Design review of a minibinder against GvpU

The binder covers a largely hydrophobic surface of GvpU, a gas vesicle protein from Bacillaceae. This surface is formed by one face of a helix near the N-terminus, the loop that follows it and parts of two strands.

Target sequence: MSLNSRDTILEMLVQAANKHDFSLNLTVNMKGSLVTGTLISAREYFEEMSEVFEGGNDLSRKISDKLLSASKQNVEQADEAAFIHLKDAKVYCGDSKPTPSGSEFLWRGRLDQADGFFLGKISEDE

Starting binder sequence: SNNRMGLPPDDRRQLIVLKKIYQKELRELEEALAAGKAKDPDATREKIAMVRTAIAWLAAVLQ

Backbone model:
Amino acid sequence: MSLNSRDTILEMLVQAANKHDFSLNLTVNMKGSLVTGTLISAREYFEEMSEVFEGGNDLSRKISDKLLSASKQNVEQADEAAFIHLKDAKVYCGDSKPTPSGSEFLWRGRLDQADGFFLGKISEDE
Amino acid sequence: SNNRMGLPPDDRRQLIVLKKIYQKELRELEEALAAGKAKDPDATREKIAMVRTAIAWLAAVLQ
């Protein structure tokens, strides 16, 4: 029985992002949807997400502080990465247009739910 | 560019850097094993195999 339920090469790329500030354009098949974007570290993901909540009310600031704390987690903890983090992401669900159309977002997904991947981003005139 | 049409230049540079990182790690692991300084030789051999697979994949993508 294989103890590795994940794509070993994809896992290597995710670990490289978390350990070495490595980034790479990537498209992942997640249960029939294609998610396309730029692979980033968990640290960068939480740091970027914390900025979404900056400058708001008291609740937003508390959320931002928690997200920033999460971004400062030890790199060795990131070696047990269970998630793929993308920035500038778009999702294609069997349509020629992404969801949401016209914007890019931060995306996070489980590594053990990835069915496949290819290098590069799907690009449109949007 | 060097006539490889499948990778954007920035992605290619990132993969080249990653390959160098793994090549250095491979040298260090092999040296530790050869010198009898590996704390867990079986775990070290497993890691060497994984790192060699990663290097081979990177070499194929970069060619």

The structures and effects on binding described here are computed estimates, and none has been measured.

In the starting design, the binder's first helix places Asp11 against target Leu24 and Asn25, Gln14 against target Phe22, and Leu15 against target Leu24. Further along, binder Leu18 meets target Ala16 and Phe22, while binder Ile21 and Tyr22 meet target His20 and Met12, respectively. The binder's second helix contributes Ala54, Trp57 and Val61, and its opening loop adds Leu7. Each variant is made from, and compared with, the reference, which is the best design up to that point.

If D11H is applied to the binder, binding is predicted to go down. Besides touching target Leu24 and Asn25, binder Asp11 forms a hydrogen bond to the Asn25 backbone. With histidine there, the binder cannot be placed reliably on the target. The bulkier ring probably cannot reproduce the bond made by a short carboxylate.

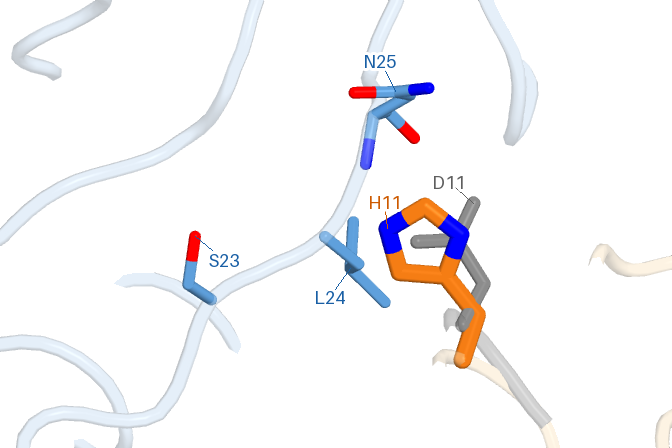
D11H beside target Ser23, Leu24 and Asn25, with the old side chain in gray, the new one in orange and target residues in blue. The close-ups each come from a single predicted structure, whose polar contacts are dashed; the text follows the consensus of the predictions, so the two can differ.

The V51A variant is expected to keep about the affinity of the reference. Position 51 lies in the binder's second helix, and neither valine nor the smaller alanine makes lasting contact with the target, so trimming it appears to cost the interface little. The change is not carried forward.

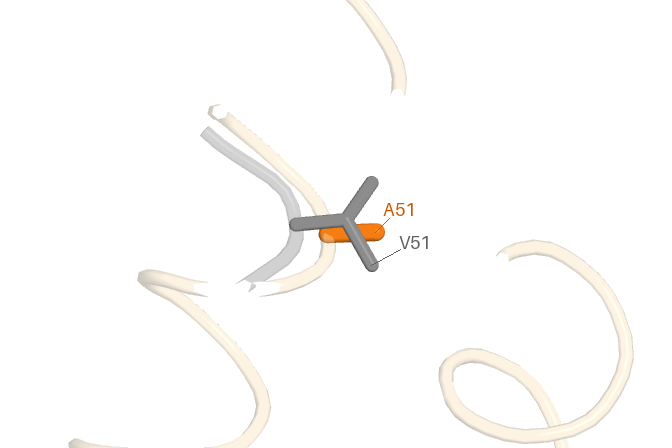
V51A, with no target residue near enough to be drawn.

Calculations indicate that D11Q+I21L disfavors complex formation. Glutamine is longer than aspartate and lacks its charge, while leucine moves the branch point of the side chain that rests on target His20. No dependable binding geometry emerges, and the cost cannot be divided between the two changes.

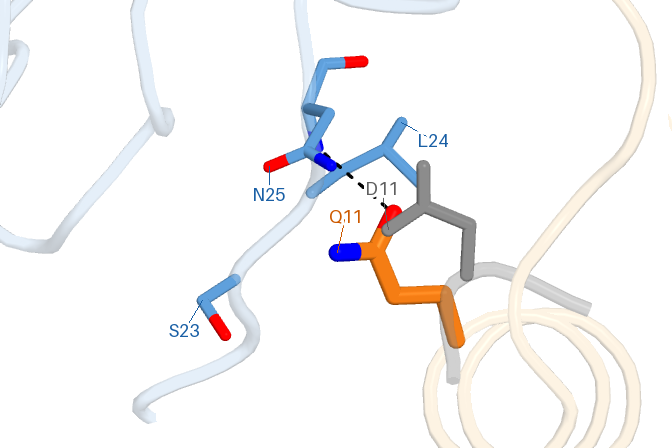
D11Q near target Ser23, Leu24 and Asn25.

For the W57M variant, modelled binding is far weaker than that of the reference. Binder Trp57 spans Ile9, Met12 and Leu13 on the target helix and Phe117 and Leu119 on a target strand. Methionine leaves the arrangement of the complex uncertain. Although hydrophobic, its thin, flexible chain presumably cannot cover a patch that suits a broad indole ring.

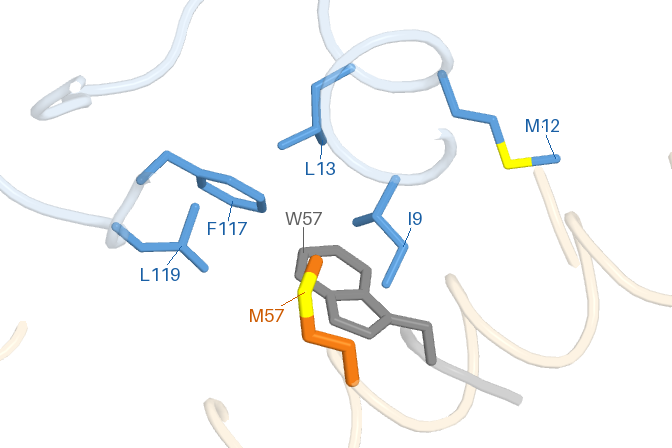
W57M among target Ile9, Met12, Leu13, Phe117 and Leu119.

With D11A, predicted affinity worsens. Alanine removes the carboxylate that bonds to the backbone of target Asn25, and the binder has no well-defined position. Since a small side chain fares poorly here just as a large one does, the missing polar interaction is a likelier cause than crowding.

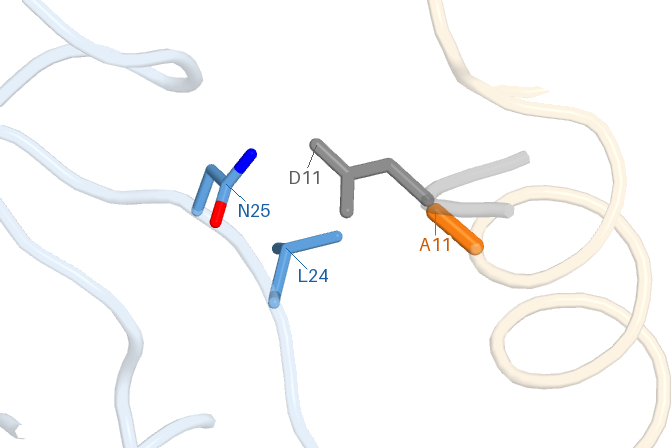
D11A next to target Leu24 and Asn25.

Against the reference, W57E is computed to bind far more weakly. It puts a carboxylate where the binder's tryptophan covers the hydrophobic patch between target helix and strand, and no reliable complex results. Burying a charge among nonpolar side chains is costly, though the methionine variant suggests that losing the ring is damaging enough.

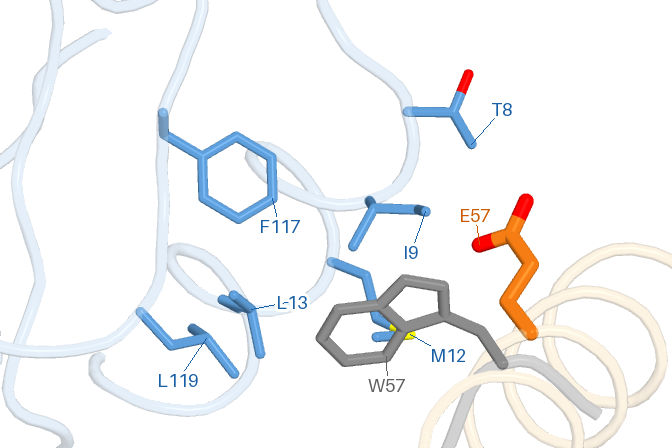
W57E with target Thr8, Ile9, Met12, Leu13, Phe117 and Leu119.

If the binder carries L15M, binding is expected to go up. Binder Leu15 touches target Leu24, whereas methionine reaches target Phe22 and Leu119. Binder Gln14 also picks up target Ser23, and binder Leu7 lets go of target Leu119. The longer, more flexible side chain may help by linking the target's loop and strand. This variant becomes the reference.

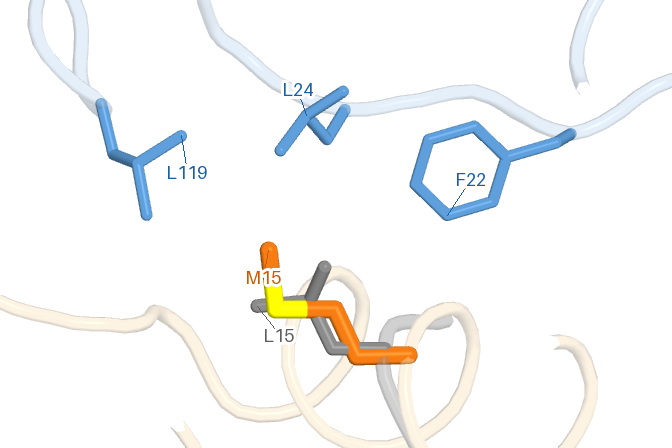
L15M beside target Phe22, Leu24 and Leu119.

The Y22Q+V61F variant is predicted to lose a great deal of affinity. Glutamine keeps the tyrosine's contact with target Met12, and phenylalanine rests against target Leu119, which valine only grazes in the reference. Meanwhile binder Met15 trades target Phe22 for Leu24, and binder Gln14 loses target Ser23. The large ring near the end of the second helix may unsettle the neighboring packing, but neither change is tested alone.

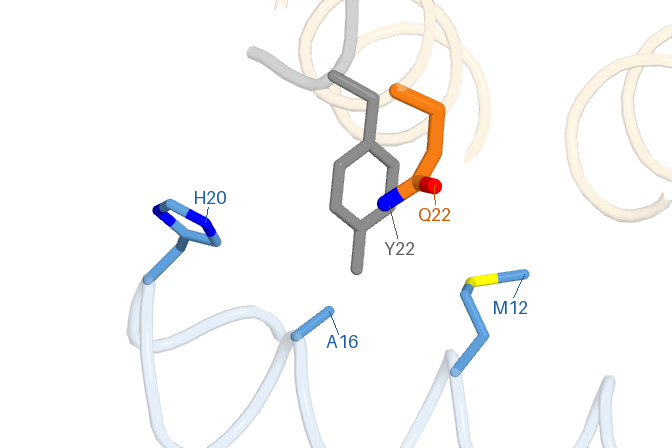
Y22Q near target Met12, Ala16 and His20.

By calculation, D11T+A54G strongly disfavors complex formation. Threonine lacks the bond to the backbone of target Asn25 and only brushes target Leu24. Glycine skims target Ile9 and Met12, where alanine sits against Met12. The binder shifts, its Tyr22 gaining target Ala16 and its Met15 losing target Phe22. Both the lost hydrogen bond and glycine's tendency to loosen a helix could contribute.

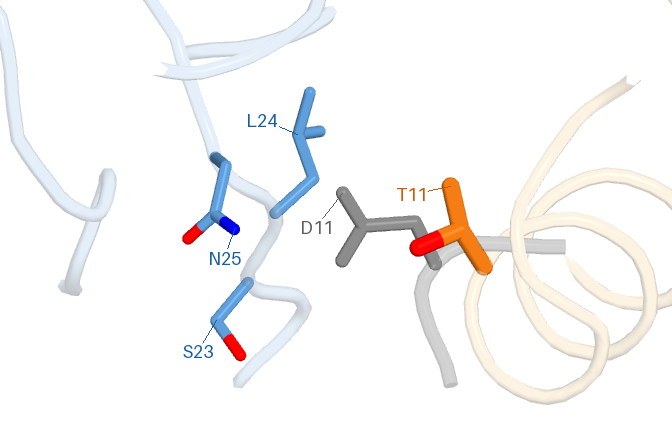
D11T alongside target Ser23, Leu24 and Asn25.

In the case of N3H+M15H, predicted binding is much weaker than that of the reference. Binder Asn3 lies in the opening loop without a stable target contact, while binder Met15 lies against target Phe22 and Leu119. The variant has no trustworthy placement. A polar ring at hydrophobic position 15 is the more plausible cause, although the pair does not isolate it.

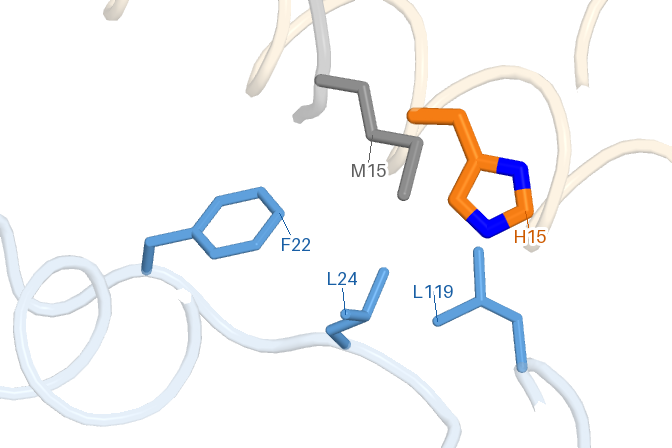
M15H with target Phe22, Leu24 and Leu119.

With N3A+E46P, computed affinity is roughly maintained. Neither binder position engages the target consistently, before or after. Proline usually disturbs a helix, yet at this spot in the second helix it appears to be tolerated. Neither change is kept.

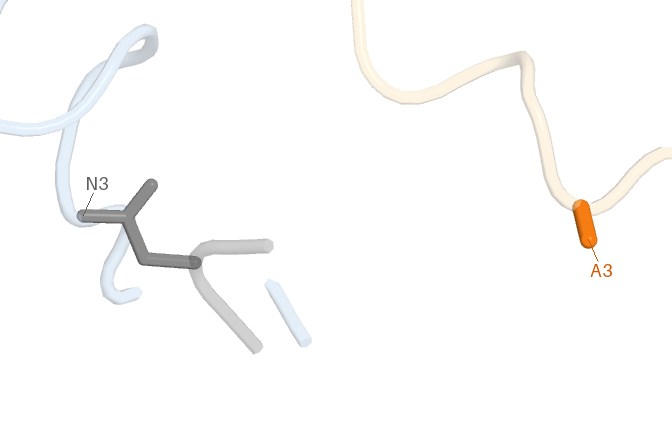
N3A, with the old binder overlaid on the new pose and no target residue close enough to draw.

Compared with the reference, M15L+A54H is modelled to bind more strongly. The restored Leu15 touches target Phe22 and Leu24 in place of methionine's Phe22 and Leu119, and binder Leu7 returns to target Leu119. Binder His54 meets target Met12, as alanine does. This variant differs from the start only by A54H and outranks a design that already beats the start, so histidine earns the credit for the gain over the starting sequence. Its ring may cover target Met12 more fully than a methyl group can. Both changes enter the reference.

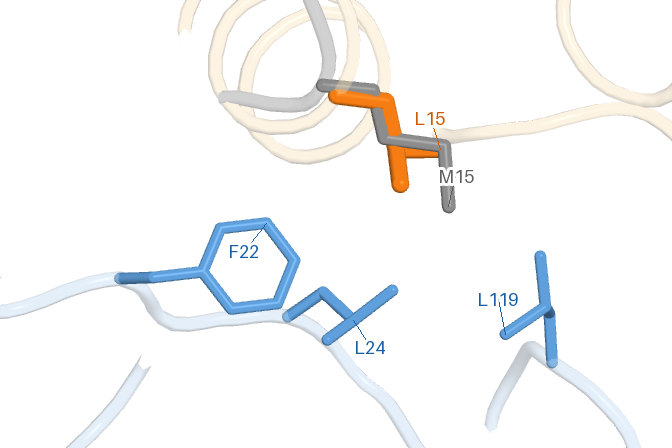
M15L near target Phe22, Leu24 and Leu119.

If H54M is introduced, predicted binding falls. Methionine extends beyond target Met12 to Ile9 and Leu13, and binder Tyr22 gains a hydrogen bond to the backbone of target Met12. However, binder Trp57 loses its contact with that residue. The methionine may compete with the tryptophan for the same patch, so that touching more of the target brings no benefit.

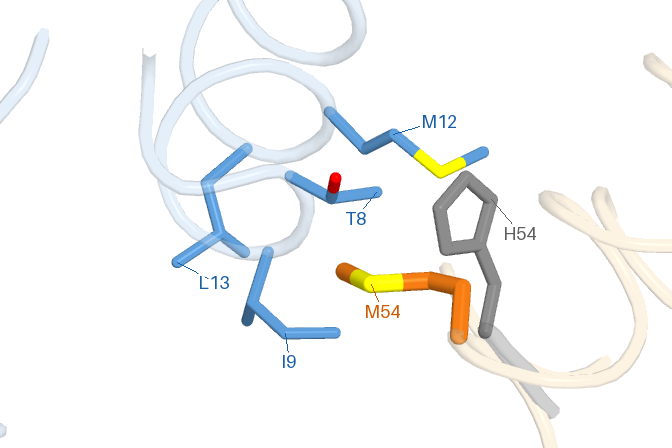
H54M among target Thr8, Ile9, Met12 and Leu13.

The L18V variant is expected to lose affinity sharply. In the binder's first helix, valine still touches target Ala16 and Phe22, as leucine does, and the only contact lost is between binder Gln14 and target Ser23. The contacts hardly explain so large a drop. Valine is shorter and less suited to helices, and may fill the space less snugly.

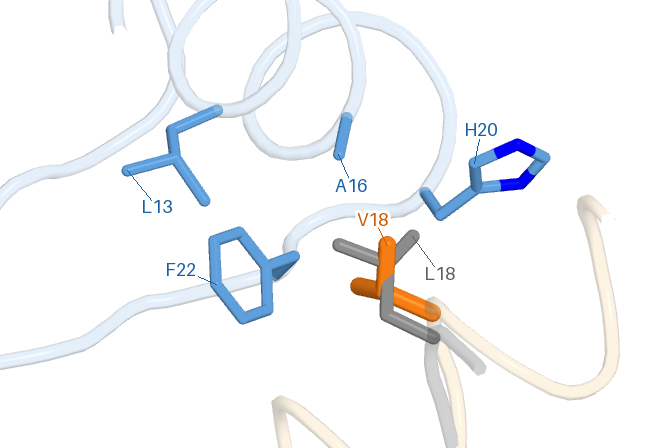
L18V beside target Leu13, Ala16, His20 and Phe22.

The calculations show V61L disfavoring the complex. Leucine keeps valine's contact with target Leu119, but binder Trp57, one helical turn away, loses target Leu13, Phe117 and Leu119 and picks up target Thr8. Extra bulk at position 61 seems to push the tryptophan off the strand, a reading consistent with the earlier variant containing V61F.

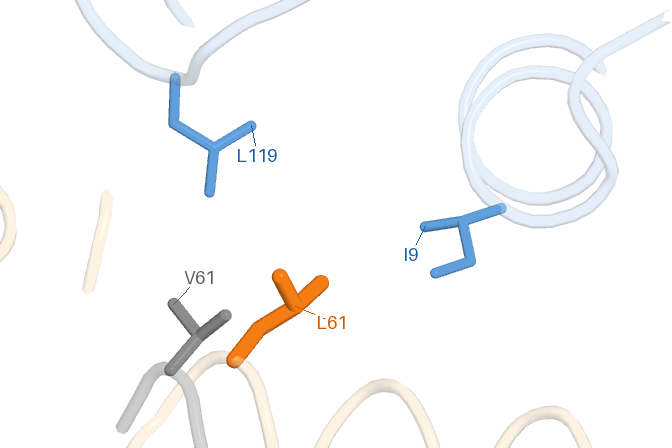
V61L next to target Ile9 and Leu119.

For I21P, computed binding is far weaker than that of the reference. Binder Ile21 leans on target His20, whereas proline holds no lasting contact. Binder Asp11 also stops packing against target Asn25, and binder Gln14 leaves target Ser23. Proline lacks the amide hydrogen that a helix needs, and these distant losses suggest distortion along the first helix.

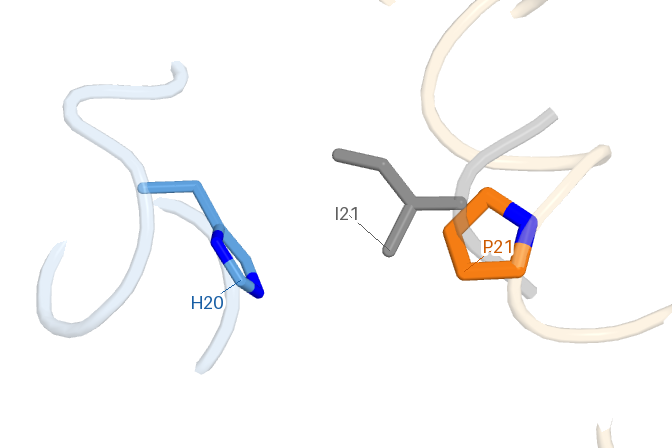
I21P facing target His20.

With Y22K, predicted affinity improves. Lysine lies against target Met12 as tyrosine does, and binder Leu18 now reaches that residue too. Binder Val61 leaves target Leu119, and binder Asp11 loses its packing against target Asn25 while keeping the backbone hydrogen bond. Lysine's slender hydrocarbon stem may cover the methionine while leaving more room for Leu18. The change is carried into the reference.

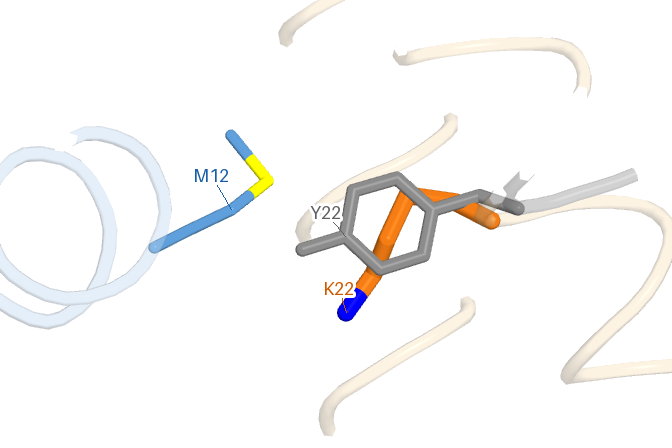
Y22K beside target Met12.

Set against this reference, D11A is predicted to bind more weakly. Alanine retains neither the contact with target Leu24 nor the bond to the backbone of target Asn25, and binder Leu7 comes away from target Leu119. Even with His54 and Lys22 in the binder, this end of the interface appears to rely on the aspartate.

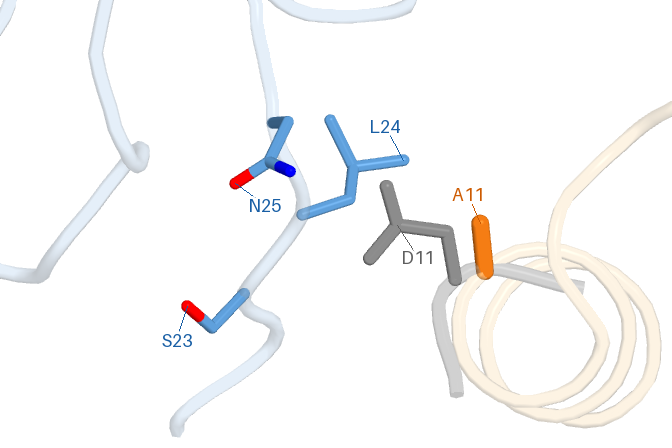
D11A with target Ser23, Leu24 and Asn25.

If L15I+L58F is applied, modelled binding drops steeply. Isoleucine at binder position 15 keeps target Leu24 but loses Phe22. In the second helix, binder Leu58 touches target Met12, and phenylalanine adds target Leu13. Binder Asp11 and Val61 regain their packing against target Asn25 and Leu119, respectively, but binder Leu18 and Trp57 both lose target Met12, and binder Gln14 loses target Ser23. The new ring may crowd its neighbors, and isoleucine may fit the target loop poorly, but their effects cannot be separated.

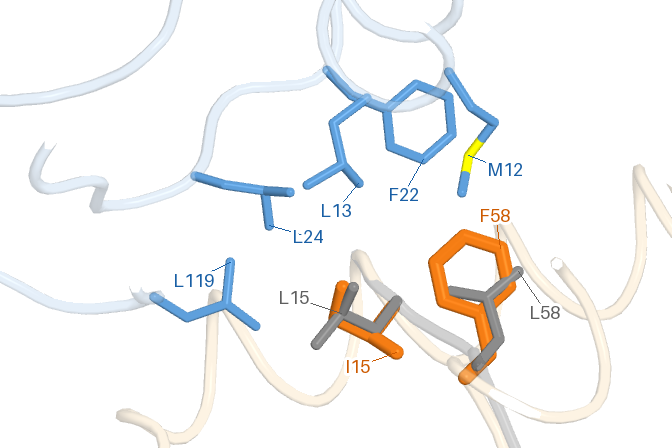
L15I+L58F among target Met12, Leu13, Phe22, Leu24 and Leu119.

The best design of the series differs from the start by A54H+Y22K. It ranks far above the starting binder in predicted binding, and its interface is modelled with confidence.

Final binder sequence: SNNRMGLPPDDRRQLIVLKKIKQKELRELEEALAAGKAKDPDATREKIAMVRTHIAWLAAVLQ

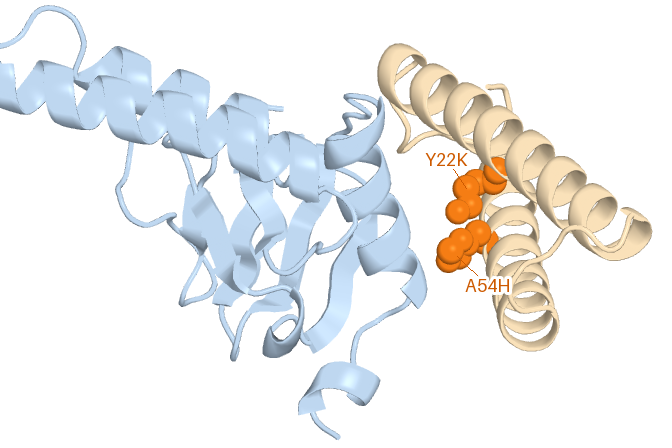
The whole final complex, with the target in pale blue, the binder in pale orange and the side chains changed by A54H+Y22K as orange spheres.

The predictions favor a binder built around Trp57, whose broad ring joins target Ile9, Met12 and Leu13 to target Phe117 and Leu119. Around target Met12 they favor histidine at binder position 54, lysine at 22 and leucines at 18 and 58, with Leu18 also covering target Ala16 and Phe22. Binder position 15 suits a nonpolar side chain that can reach target Phe22, either leucine or methionine, and binder Ile21 covers target His20. At the polar edge, binder Asp11 bonds to the backbone of target Asn25, and binder Gln14, which is never varied, bonds to the backbone of target Ser23.

The predictions argue against replacing binder Trp57 or Asp11, shortening Leu18, enlarging Val61, or placing methionine at 54 or proline at 21. Histidine or isoleucine at 15, glycine at 54 and phenylalanine at 58 are also suspect, though each appears only alongside another change. Binder positions 3, 46 and 51 tolerate the changes tried. Near the tryptophan, added contacts appear worthwhile only if its ring keeps its place across the target's helix and strand.